# Side chains at the interface of a nanobody and a SiaC family protein

The target is a SiaC family regulatory phosphoprotein domain-containing protein from Bacteroidota, or possibly one domain of it.

Target sequence: MSVLEIPAKEAAPYVRFDEENATLQLKGKSYDDDVVMLFTMLRSKLKAFGDKNPEKLDVNIYLKYFNTSSSKCLFDLLMELKNMEDKGTKLKIIWNFVEGDEEMGEEIEDFRDSLDMDFDIEPLAEDL

Starting nanobody: EVQLVESGGGLVQPGGSLTLSCAASGFQIWYKHMAWYRQAPGKKRELVAYITWNGKTKYMDSVKGRFTISRDNAKNSVYLQMNSLRAEDTAVYYCAKLKKITPVLTTSDVYYWGQGTLVTVSS

In silico complex, binder last:
Amino acid sequence: MSVLEIPAKEAAPYVRFDEENATLQLKGKSYDDDVVMLFTMLRSKLKAFGDKNPEKLDVNIYLKYFNTSSSKCLFDLLMELKNMEDKGTKLKIIWNFVEGDEEMGEEIEDFRDSLDMDFDIEPLAEDL
Amino acid sequence: EVQLVESGGGLVQPGGSLTLSCAASGFQIWYKHMAWYRQAPGKKRELVAYITWNGKTKYMDSVKGRFTISRDNAKNSVYLQMNSLRAEDTAVYYCAKLKKITPVLTTSDVYYWGQGTLVTVSS
């Protein structure tokens, strides 16, 4: 199967990774103690995909909230994406945050700056 | 509220040592690049040393081998160990949170500054 799809839970995000169409989506909230296993599985599939030297990957992240444990998982996920880009994959990353949540926007900017990545950070209306 | 609070400055004789500390609050430093800058009277603020999120360091030539920058992510703190101090090290020392690491860092590469701690090296 070329599609990993995990429905959202209250404390864990929706995940869809479609290898055939080269898309990755995370949406919702992430604060469950068990999200580390979710992210470990996702990173493993992402690494396997990247080892095939894909031409592109489009990534959408919209997390209304994530805790410190999730922050570490997200940073590691971004490092895997950067490794893919360094090997030649054309990434398009859009990371959305709730409009008005300036602390979230700043945290995402820090991820981008620390990893020297080029991705878009855009606010969305809260009801989206 | 984001704050960087320096401490450990003071008066010291040439050849002495000081340890500067920087406690960060309002944000976590574990994935961030951090630095120490200094400003001597009548001079521009200049980089002394930086430490990347993953522990790589760089020093200005005049302090290399005498100063050591370090970080303790569990304490959300950055340190500058200053040994073999000279009169020319007299300055206000500032903790800083950096944006990106570029080949030549200037003050425009800093997101946040601390208030500074004075180091005076004098007989």

The site is mostly helical. One stretch of the target presents Ser71, Lys72, Phe75 and Met79, while an acidic stretch runs from Glu106 through Asp110, Phe111, Asp113 and Ser114 to Asp116 in a loop. The nanobody meets it with all three binding loops, CDR1, CDR2 and CDR3. Numbering is sequential along each chain and follows no antibody scheme.

All structures and outcomes here come from computation, and none from a binding experiment. Each variant is made from the best design so far, called the parent, and is compared with it.

## CDR3 and CDR1 along the acidic stretch

Lys100Pro, in CDR3, is predicted to bind more weakly than the starting nanobody. The lysine lies against target Asp113 and forms a salt bridge with target Asp116. Proline has no charge and restricts the backbone, and either could matter, but the model cannot place the variant reliably enough to say which.

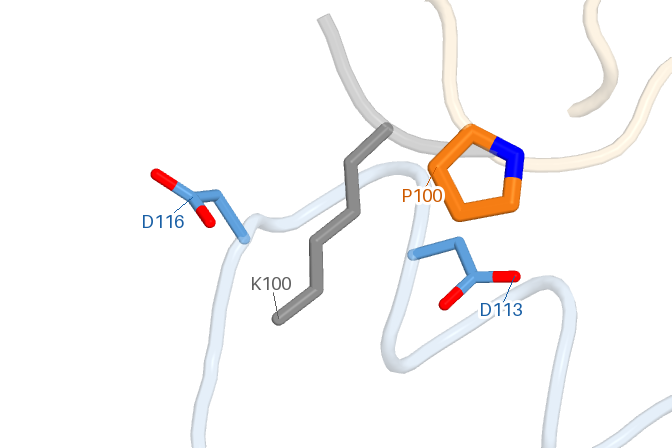
Lys100Pro beside target Asp113 and Asp116, with the old side chain in gray, the new one in orange and target residues in blue. The close-ups each come from a single predicted structure, whose polar contacts are dashed; the text follows the consensus of the predictions, so the two can differ.

Combining Tyr31Trp in CDR1 with Tyr112Lys in CDR3 gives a variant that is less likely to bind, by the model. In the parent, Tyr31 rests on target Phe75, Asp110 and Phe111, and its backbone hydrogen-bonds to target Ser114. The nanobody's Tyr112 hydrogen-bonds to target Glu106. Tryptophan may be too bulky, or lysine a poor stand-in for the ring, but the new geometry is uncertain and the effects cannot be separated.

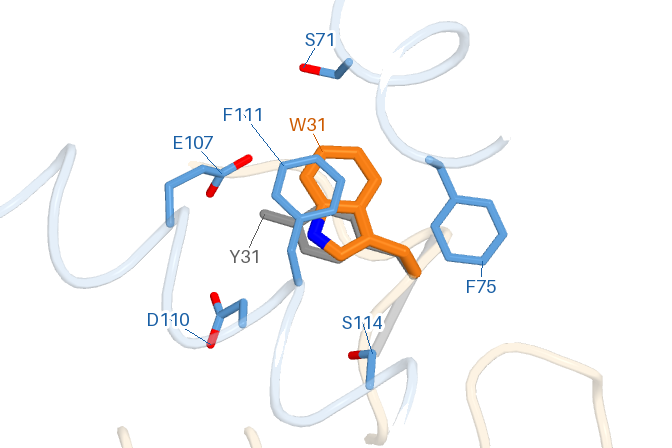
Tyr31Trp with target Ser71, Phe75, Glu107, Asp110, Phe111 and Ser114.

The CDR3 pair Lys99Glu and Tyr111Ser is predicted to be harmful. The original residues only graze the target, Lys99 at Asp113, and Tyr111 at Glu109, Asp110 and Asp113. Turning a positive charge negative near these carboxylates could cause repulsion. That remains an inference, since the substitutions come together and yield no dependable structure.

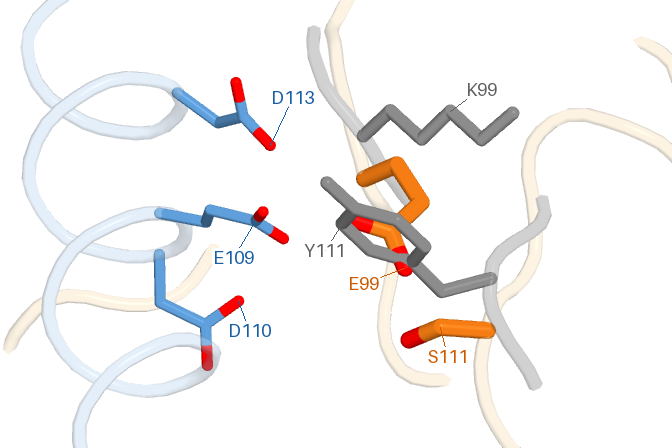
Lys99Glu and Tyr111Ser near target Glu109, Asp110 and Asp113.

With Tyr31Leu alone, the nanobody is predicted to bind more weakly. Leucine is hydrophobic, but lacks the flat face that tyrosine offers to target Phe75 and Phe111. Its own contacts are unresolved, though the result suggests that this spot needs more than a greasy side chain.

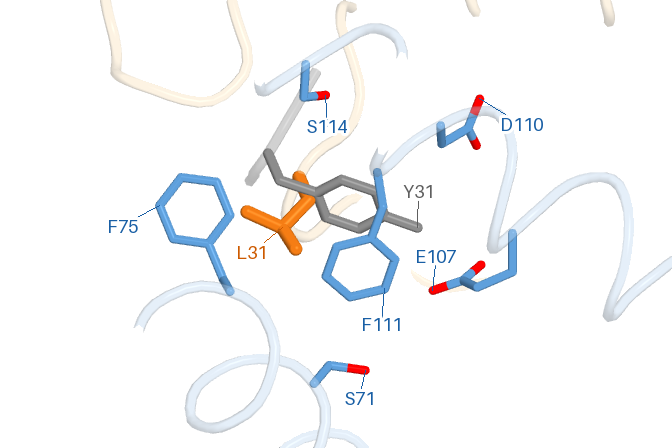
Tyr31Leu among target Ser71, Phe75, Glu107, Asp110, Phe111 and Ser114.

One position along CDR1, Lys32Tyr makes binding less likely, by the model. Lys32 lies against target Asp110 and pairs with its charge. A neutral tyrosine cannot keep that salt bridge, which may be why the variant finds no convincing fit.

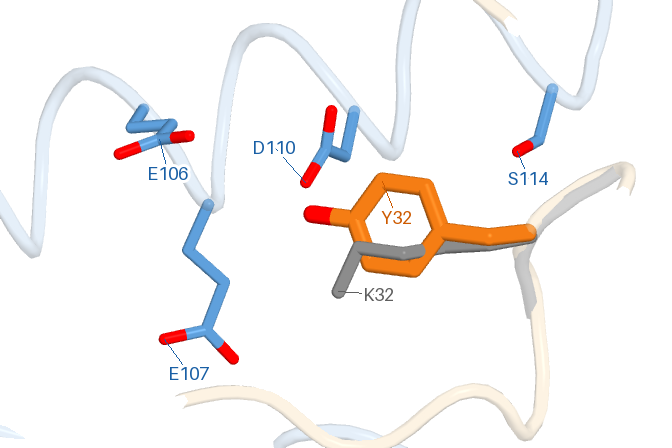
Lys32Tyr, laid onto the parent's pose, with target Glu106, Glu107, Asp110 and Ser114.

Tyr31Thr is predicted to be harmful, so the starting nanobody remains the parent. Threonine keeps a hydroxyl, but it is short and branches next to the backbone. It probably cannot cover target Phe75 and Phe111 as the ring does, although its placement is uncertain.

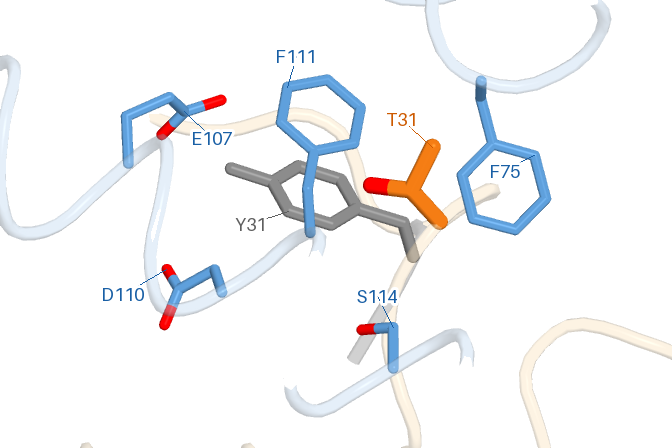
Tyr31Thr with target Phe75, Glu107, Asp110, Phe111 and Ser114.

A variant carrying Lys32Arg in CDR1 and Lys100Arg in CDR3 is predicted to bind more tightly, and becomes the parent. Arg32 preserves the packing and salt bridge with target Asp110. Arg100 now lies against both target Asp113 and Asp116, forms salt bridges with them, and hydrogen-bonds to the backbone of target Met117, though it also approaches the like charge of target Arg112.

Arginine's broad guanidinium group can engage several oxygen atoms at once, which suits a cluster of carboxylates. The new contacts appear at position 100, but neither substitution is tested alone, so the credit belongs to the pair.

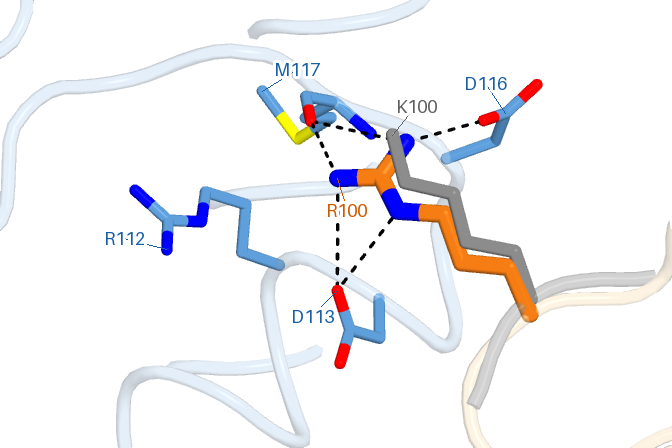
Lys100Arg with target Arg112, Asp113, Asp116 and Met117.

On this new parent, Tyr31Val is predicted to bind far more weakly. Valine has roughly the shape of threonine without the polarity, and it too leaves the model unsure how the chains meet. The likely shared problem is a side chain too small to replace the ring against target Phe75 and Phe111.

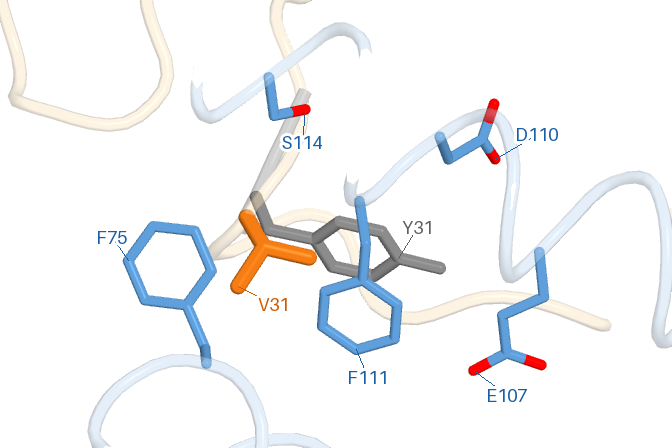
Tyr31Val facing target Phe75, Glu107, Asp110, Phe111 and Ser114.

Asp109Asn, in the nanobody's CDR3, is predicted to be helpful and is carried forward. Neither residue makes a lasting contact with the target, so contacts do not explain the gain. Removing a negative charge might ease long-range repulsion from the acidic site, or alter how the loop sits.

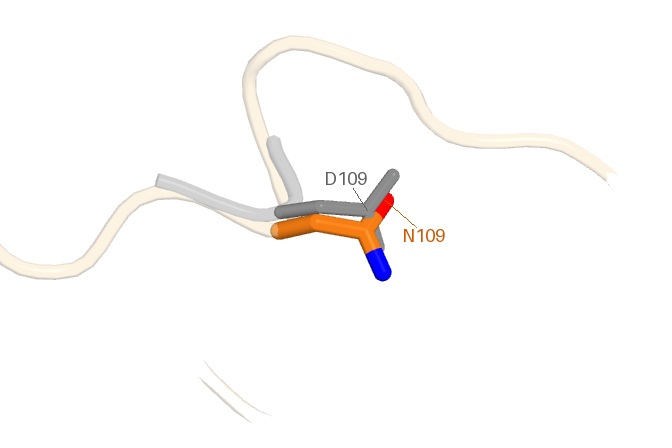
Asp109Asn in the nanobody, with no target residue near enough to be drawn.

Arg100Tyr leaves the nanobody far less likely to bind, by the model. The arginine's salt bridges to target Asp113 and Asp116 are impossible for tyrosine, and no trustworthy arrangement emerges in their place. Together with the proline result, this suggests that position 100 needs a positive charge on a long side chain.

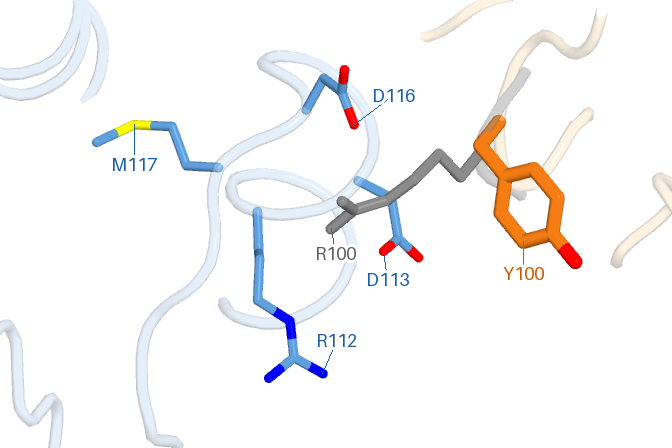
Arg100Tyr beside target Arg112, Asp113, Asp116 and Met117.

## The rings around target Phe75

Tyr31Phe is predicted to bind more tightly, and this variant takes over as parent. Phenylalanine keeps the packing against target Phe75, Asp110 and Phe111 and the backbone hydrogen bond to target Ser114, while adding contact with target Glu107. Only the hydroxyl is removed. Plausibly that polar group is costly to bury here, and the ring settles better without it.

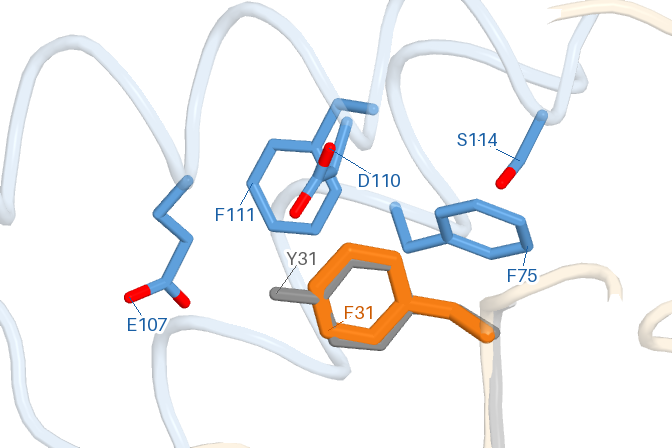
Tyr31Phe among target Phe75, Glu107, Asp110, Phe111 and Ser114.

At the same position, Phe31Ile is predicted to be very harmful. Isoleucine still touches target Phe75 and Phe111 and keeps the backbone bond to target Ser114, but it loses the packing against target Glu107 and Asp110. A branched aliphatic side chain appears to fill only part of the space that the ring occupies.

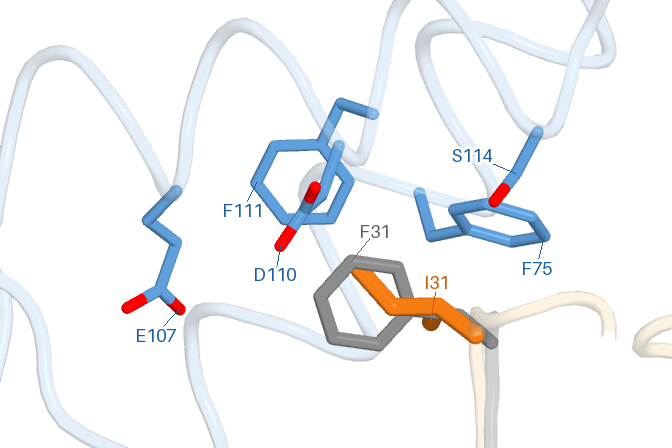
Phe31Ile with target Phe75, Glu107, Asp110, Phe111 and Ser114.

In CDR2, Trp53Asn gives a variant predicted to bind much more weakly. The tryptophan spreads across target Phe75, Met79, Ser114 and Leu115, and hydrogen-bonds to the backbone of that serine. Asparagine merely brushes target Phe75 and Ser114. Its amide could donate a hydrogen bond in principle, but it seems to lack both the reach and the nonpolar surface of the indole.

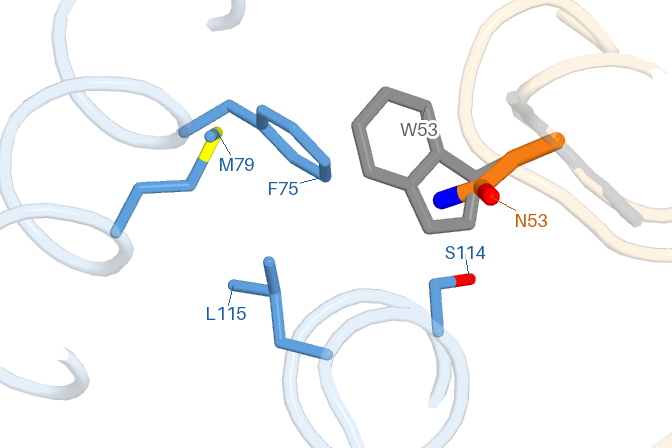
Trp53Asn with target Phe75, Met79, Ser114 and Leu115.

## Around target Glu109 and Asp110

Tyr111Ser, now made alone in CDR3, is predicted to be helpful and joins the parent. The tyrosine it replaces hydrogen-bonds to target Glu109, whereas serine has no consistent partner on the target, so the contacts do not account for the improvement. The result points toward Lys99Glu as the trouble in the earlier pair, with the caution that the parent has since changed.

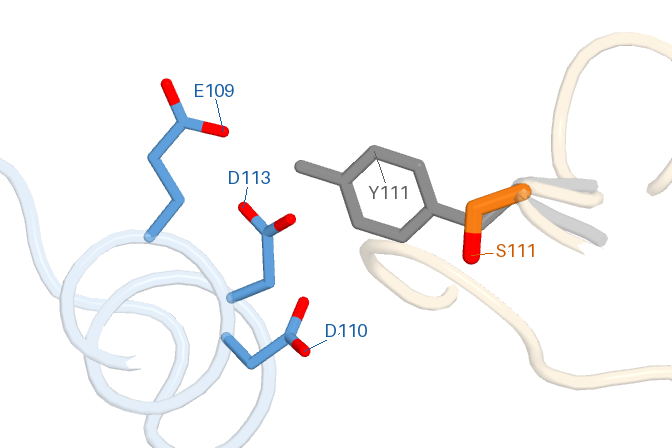
Tyr111Ser near target Glu109, Asp110 and Asp113.

With Arg32Tyr in CDR1, binding is far less likely, by the model. The salt bridge to target Asp110 is given up, and the variant has no well-defined position on the target. Tyrosine has now fared worse than both lysine and arginine here, which argues that their shared positive charge matters.

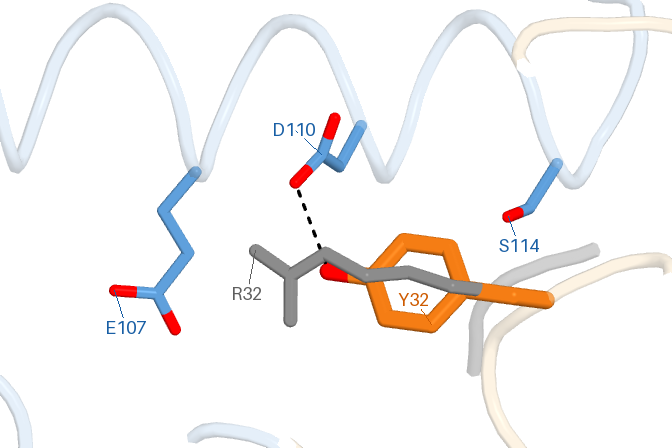
Arg32Tyr beside target Glu107, Asp110 and Ser114.

Phe31Leu is predicted to bind far more weakly. Leucine retains contact with target Phe75, Asp110 and Phe111, along with the backbone bond to target Ser114, and loses only target Glu107. That is a modest change in partners for so large an effect. Touching the same residues need not mean fitting them equally well, and a flat ring probably matches the target's phenylalanines more closely.

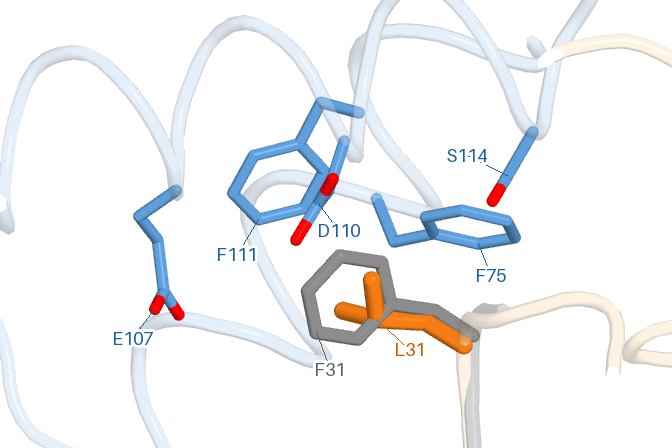
Phe31Leu facing target Phe75, Glu107, Asp110, Phe111 and Ser114.

## CDR1 along target Thr68 to Phe75

Trp30Tyr is predicted to be strongly harmful. The tryptophan lies across target Ser71, Lys72 and Phe75. Tyrosine stays against target Lys72 and gains a hydrogen bond to its backbone, but gives up the rest of that packing. The new bond apparently cannot repay the loss of the broader ring system.

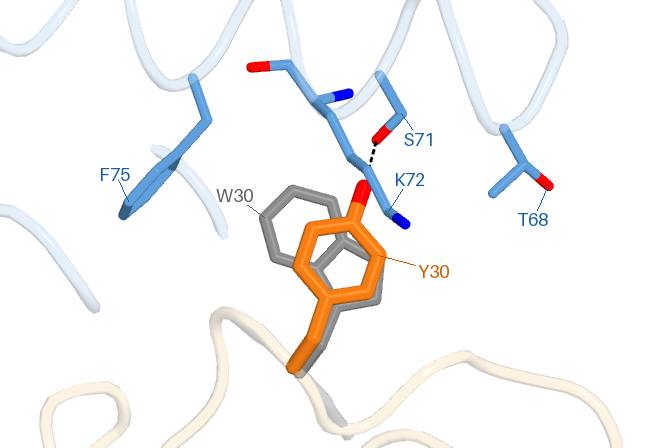
Trp30Tyr with target Thr68, Ser71, Lys72 and Phe75.

Gln28Glu in CDR1, together with Val110Ala in CDR3, is predicted to be harmless but no real help, so the parent is retained. Residue 28 only skims target Thr68 as either glutamine or glutamate, and the nanobody's residue 110 holds no steady contact in either form. A neutral result fits their peripheral positions.

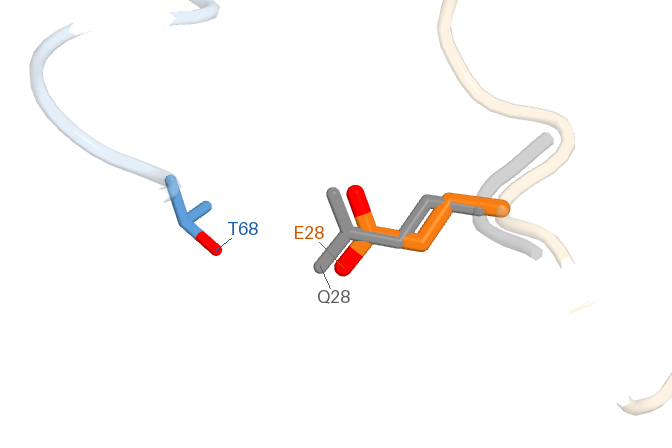
Gln28Glu near target Thr68.

## The interface as a whole

The best design carries Tyr31Phe, Lys32Arg, Lys100Arg, Asp109Asn and Tyr111Ser. It is predicted to bind far more tightly than the starting nanobody, and its interface is modelled with confidence.

Final nanobody: EVQLVESGGGLVQPGGSLTLSCAASGFQIWFRHMAWYRQAPGKKRELVAYITWNGKTKYMDSVKGRFTISRDNAKNSVYLQMNSLRAEDTAVYYCAKLKRITPVLTTSNVSYWGQGTLVTVSS

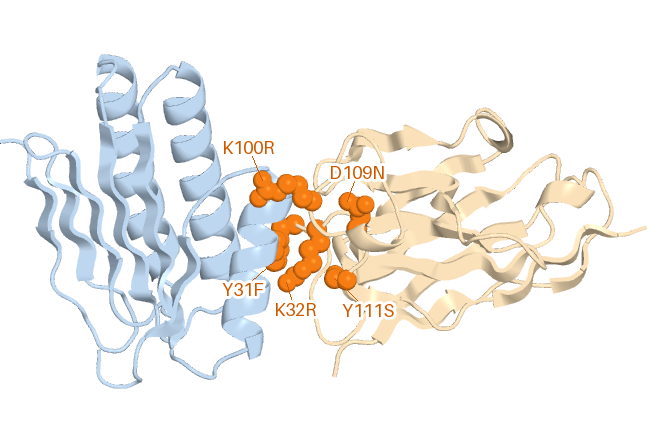
The whole final complex, with the target in pale blue, the nanobody in pale orange and the side chains that differ from the start as orange spheres.

The predictions favor a binder that surrounds target Phe75 with aromatic side chains of the right shape: broad tryptophans at positions 30 and 53, and at position 31 a phenylalanine that also meets target Phe111. Beside this patch they favor positive charges, with Arg32 facing target Asp110 and Arg100 facing target Asp113 and Asp116. The nanobody's His33, Lys97 and Tyr112 also contact the target, at Ser114, Asp110 and Glu106 respectively, but no variant isolates their contributions. Away from direct contact, the model prefers asparagine at 109 and serine at 111 in CDR3, for reasons that remain unclear.

The changes to avoid, by these predictions, are shrinking either tryptophan, replacing the ring at position 31 with an aliphatic or small polar side chain, and giving up the positive charge at position 32 or 100. More tentatively, they also argue against an acidic residue at position 99, close to the target's own carboxylates.